Interviewer: The starting design is an 85-residue minibinder against an alkaline proteinase inhibitor/outer membrane lipoprotein Omp19 domain-containing protein from Paracoccaceae.

The target sequence, possibly one domain of that protein, is: MTRSAAAFLALLCLAAQAQAQVLPDFAGNWDGDGTLTRAGEPAQTFRCRLRIVPLDPREAQFVGRCVTAQGSQSVNYTLTERADGTLIATDRRPLPDTRPTELTGTASAGQLRFSDEDGAGVTLTRDGERLQFLIAGTDDAGPVRGEAVLHMRD

The binder starts as: MKRFVKLSDYLTEDDLVEVVEQAIENDPDADSFDASDPDVLIHTIYEKGGKTFYVSMPRPRKSASPNYFLAGLNSNSNLYGFLDD

How does it sit?

Designer: Its first helix lies against target T45, R47, R65 and the stretch from V67 to A69. A binder loop pairs with the backbone of target strand residue S74. The second helix rests P66, F69, L70 and L73 on a largely nonpolar surface that includes target F46 and I135. All structures here are modelled, and the effects on binding are estimates, untested by experiment.

Interviewer: Each trial is compared with the parent, the best design so far. How should S to Y at position 75 rank?

Designer: Level with the parent, by prediction. This loop serine only grazes target Q70, and tyrosine finds no lasting partner. Serine stays.

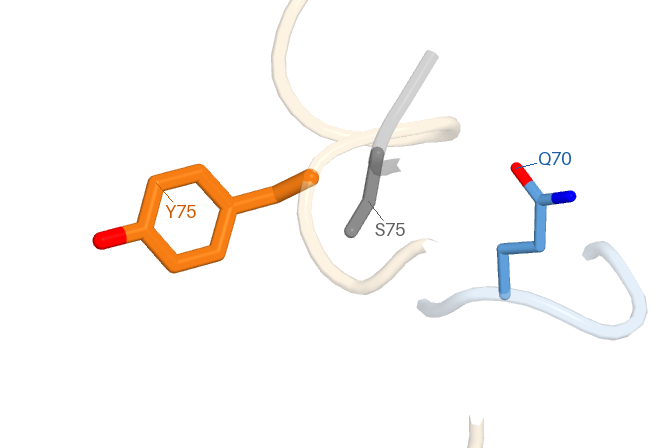
S to Y at position 75 near target Q70, with the old side chain gray, the new one orange and the target blue. The close-ups each come from a single predicted structure, whose polar contacts are dashed; the discussion ignores those that don't recur across predictions.

Interviewer: Is V to R at position 20 expected to increase affinity?

Designer: Yes, a large increase is expected, and this becomes the parent. Valine, in the first helix, touches target V67. Arginine keeps that contact, reaches target G71 and hydrogen bonds to the backbone of T68 and A69. Its hydrocarbon stem probably does valine's job while its tip donates bonds to backbone carbonyls. Elsewhere, binder N74 gains a hydrogen bond to target Q44, and binder E13 trades its bond to target T45 for contact with A69.

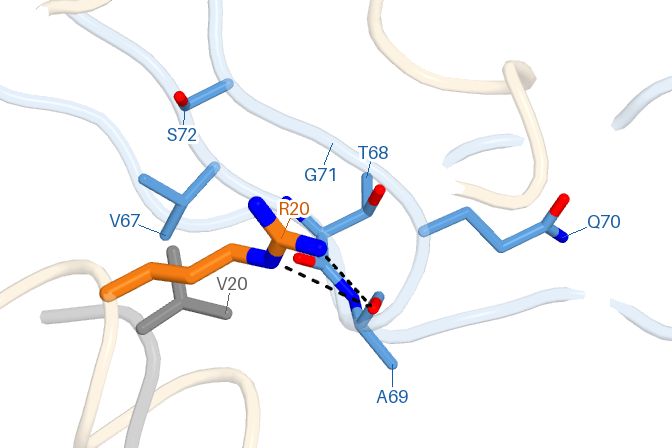
V to R at position 20, with target V67 through S72.

Interviewer: Suppose someone swaps D to W at position 34. Is that an upgrade?

Designer: No, more of a wash in the predictions. Both loop residues lean on target R93, but only aspartate forms a salt bridge. The broad ring may compensate for that loss.

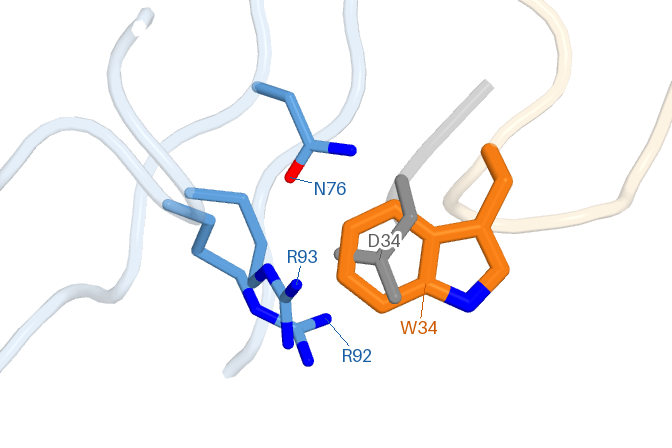
D to W at position 34, with target N76, R92 and R93.

Interviewer: Where does N to S at position 74 rank?

Designer: Level with the parent in predicted binding. Serine keeps this second-helix position against target R38 but drops the hydrogen bond to Q44, suggesting that bond contributes little.

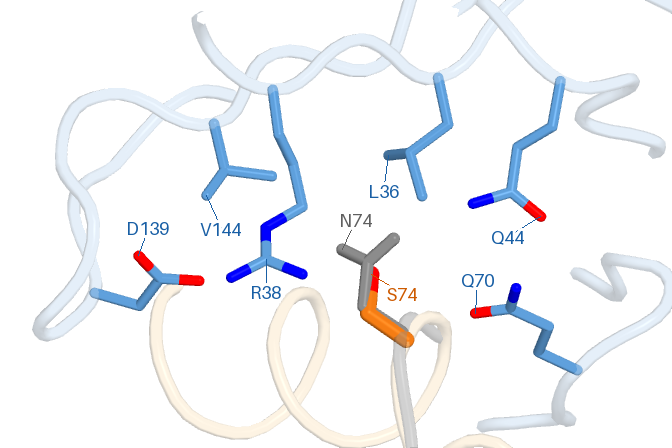
N to S at position 74, with target R38, Q44 and Q70.

Interviewer: Should D to Y at position 14 raise affinity?

Designer: No, no change is expected. In the first helix, aspartate hydrogen bonds to target T45, whereas tyrosine bonds to and lies against target R47. It looks like an even exchange.

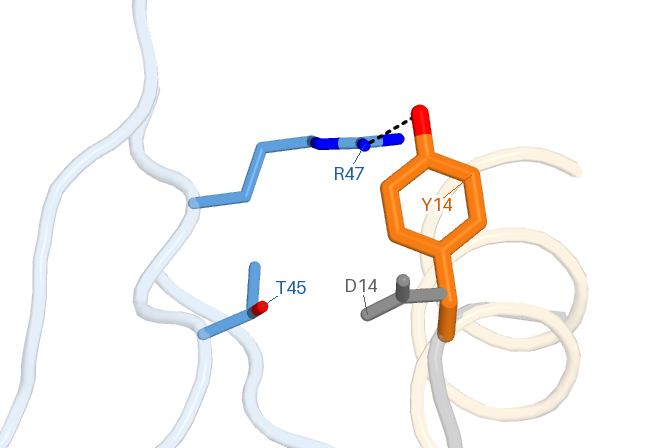
D to Y at position 14, with target T45 and R47.

Interviewer: Would N to L at position 67 be an upgrade?

Designer: No, it is modelled as a wash. The second helix gives up a hydrogen bond to the backbone of target T138, and leucine settles against G137, T138 and D139. Added surface contact may offset the missing bond.

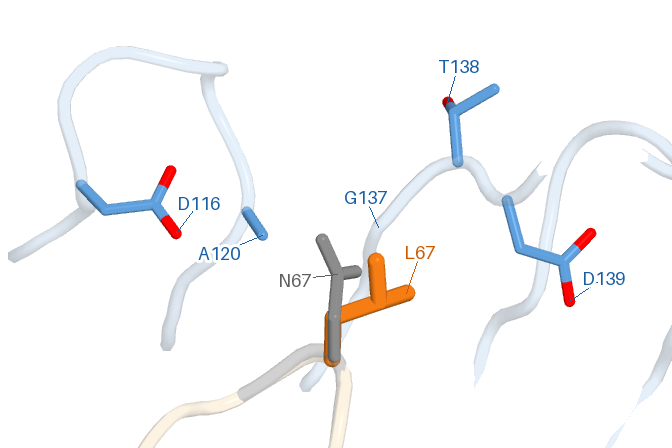
N to L at position 67, with target G137, T138 and D139.

Interviewer: How does P to L at position 66 compare with the parent?

Designer: About equal, as computed. In the second helix, both touch target L103, A120 and G121. Leucine adds target Y77 and V122 but loses I135, so this nonpolar patch seems to accept either shape.

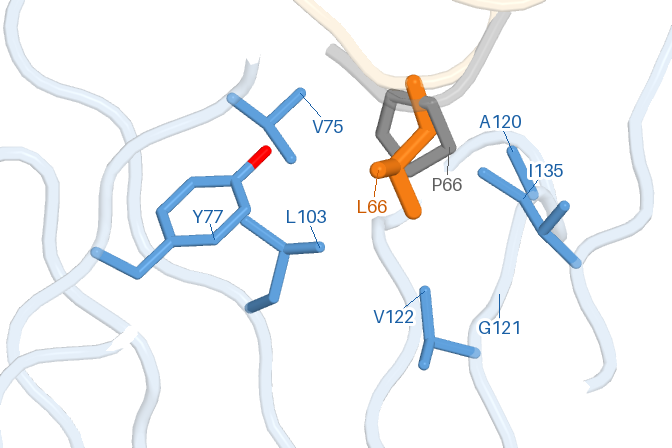
P to L at position 66, with target Y77, L103, V122 and I135.

Interviewer: Is R to N at position 20 expected to strengthen binding?

Designer: No, a decrease is expected. Asparagine retains the contact with target V67 and the backbone bond to T68, but loses G71 and the bond to A69. It is polar, but probably too short to span the same sites.

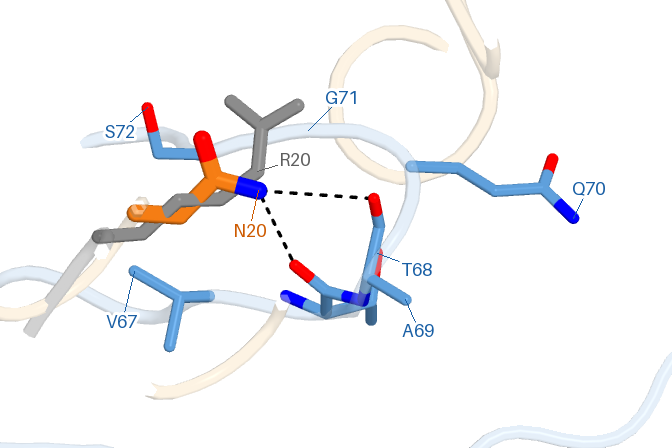
R to N at position 20, with target V67 through S72.

Interviewer: Suppose the replacement is R to M at position 20. An upgrade?

Designer: No, a predicted downgrade. Methionine lies against target V67 and A69, but its side chain cannot donate arginine's hydrogen bonds. Length alone appears insufficient, and R20 stays.

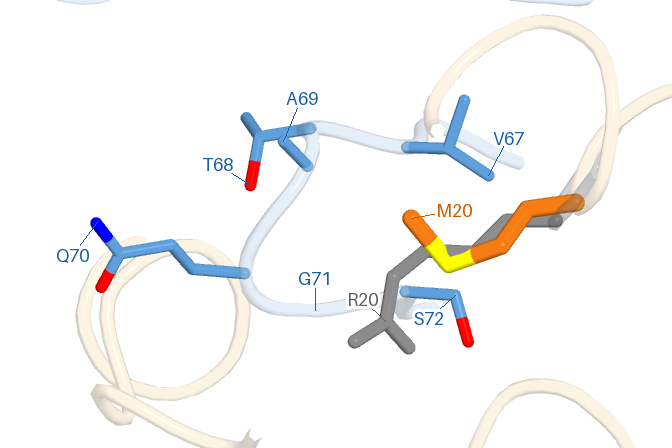
R to M at position 20, with target V67 through S72.

Interviewer: How should K to I at position 62 be ranked?

Designer: Level with the parent, by prediction. The loop lysine forms a salt bridge with target D91 and bonds to the backbone of R93. Isoleucine instead nestles against target V75 and R93, apparently a fair trade of polar interactions for packing.

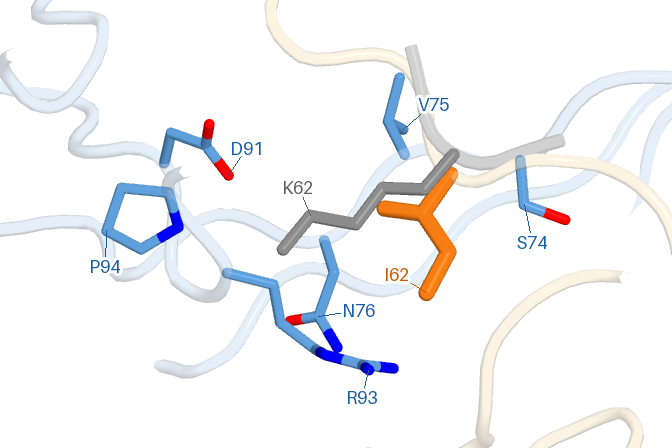
K to I at position 62, with target V75, D91 and R93.

Interviewer: Should affinity rise with N to E at position 74?

Designer: No, it is expected to hold steady. Glutamate gives up the bond to target Q44, touches L36 and forms a salt bridge with R38. It also sits near negatively charged target D139, whose repulsion may cancel the benefit.

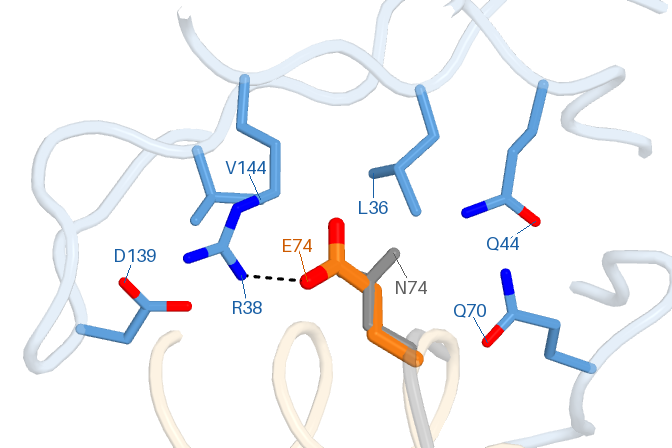
N to E at position 74, with target L36, R38, Q44 and D139.

Interviewer: Would swapping S to A at position 77 improve binding?

Designer: No, the prediction is a wash. This loop position bonds to target Q70 backbone to backbone, which alanine does too, so the hydroxyl seems dispensable.

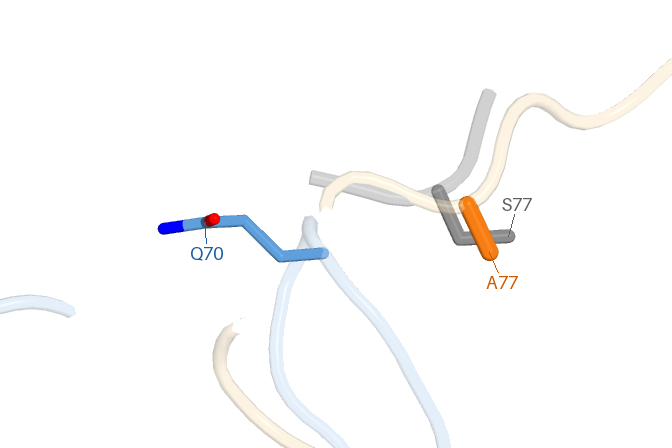
S to A at position 77, with target Q70.

Interviewer: Where does S to Q at position 36 stand?

Designer: Alongside the parent in computed binding. Serine brushes target S74 and glutamine brushes target R93. Neither gives this loop much grip.

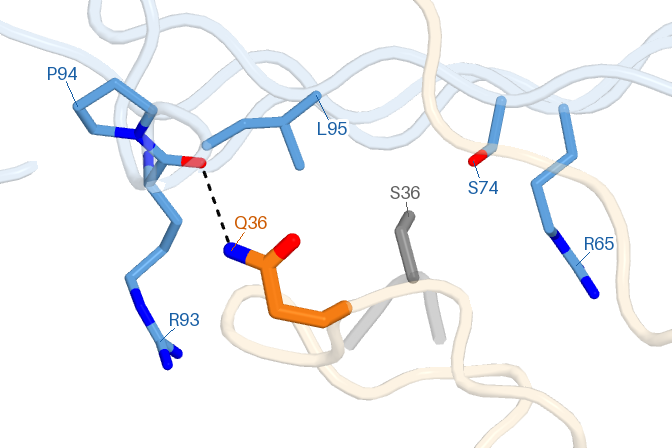
S to Q at position 36, with target R65, S74 and R93.

Interviewer: Is R to I at position 20 expected to increase affinity?

Designer: No, it is expected to fall. Isoleucine meets target V67 and A69 without arginine's bonds to the backbone, likely the same shortcoming as methionine. Binder F33 also loses some packing, and binder S77 loses its bond to target Q70.

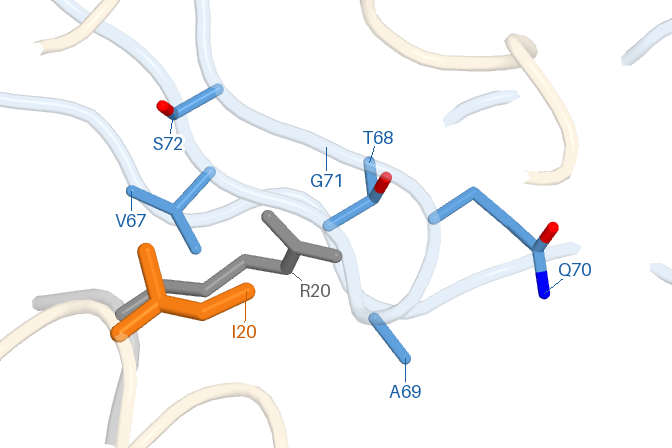
R to I at position 20, with target V67 through S72.

Interviewer: Suppose someone tries V to I at position 55. Is that a step up?

Designer: No, predicted binding is much the same. Neither side chain at this strand position keeps in touch with the target. The parent still carries only the replacement at position 20.

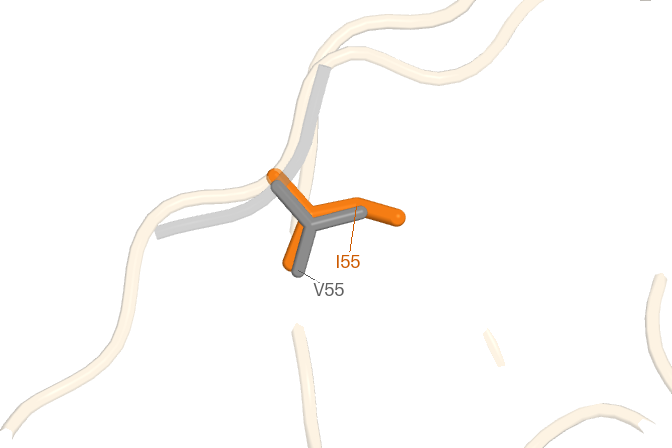
V to I at position 55, with no target residue close enough to draw.

Interviewer: How should E to M at position 21 rank?

Designer: Above the parent in predicted binding, so it is carried forward. Glutamate, in the first helix, forms a salt bridge with target R47. Methionine forfeits that pairing but still touches R47 and adds target C48, R49 and V67. Its flexible, nonpolar chain plausibly fits along the valine and the arginines' hydrocarbon stems. Other new contacts may contribute, including a bond from the backbone of binder S32 to target R65.

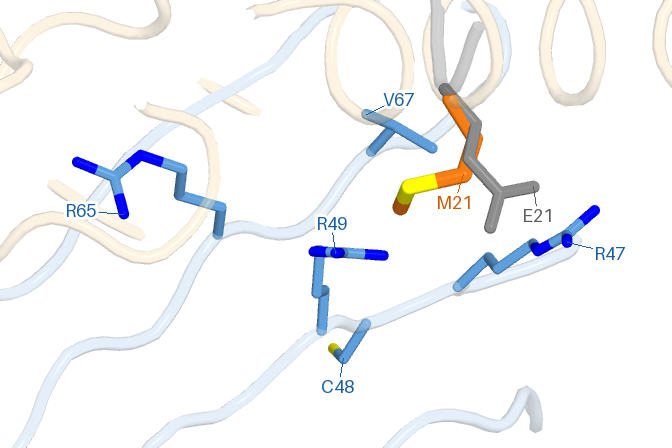
E to M at position 21, with target R47, C48, R49 and V67.

Interviewer: Which design is best overall?

Designer: The one combining V to R at position 20 with E to M at position 21. It is predicted to bind far better than the start, with a confidently modelled interface.

Its sequence is: MKRFVKLSDYLTEDDLVEVRMQAIENDPDADSFDASDPDVLIHTIYEKGGKTFYVSMPRPRKSASPNYFLAGLNSNSNLYGFLDD

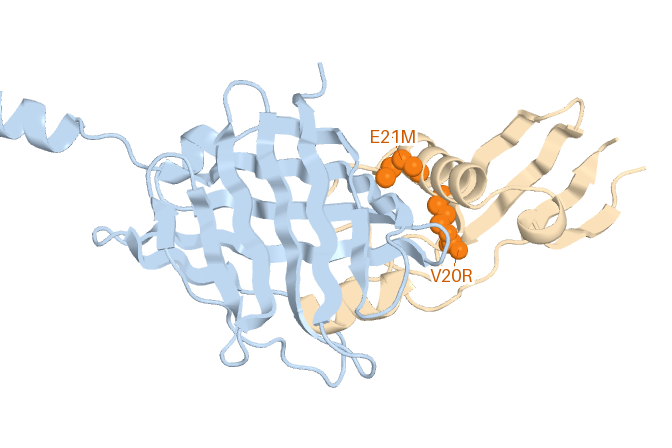
The final complex, with the target pale blue, the binder pale orange and the side chains that differ from the start as orange spheres.

Interviewer: What does this target want from a binder?

Designer: The predictions favor a long hydrogen bond donor at binder position 20, covering target V67 while reaching the backbone of T68 and A69. Arginine outranks the shorter polar residue and all the nonpolar ones tried, so avoid those. At position 21 they favor methionine's packing over glutamate's salt bridge, even beside target arginines.

The modelled interface also rests on binder V17, F33, F69, L70 and L73 for nonpolar contact, and on R61 and S63 for backbone pairing with target S74, though no trial tests those positions. Binder positions 14, 34, 62, 66, 67 and 74 tolerate the replacements tried without predicted gain. The predictions give no reason to add bulk where the binder scarcely meets the target, or to chase a salt bridge with a like charge next door.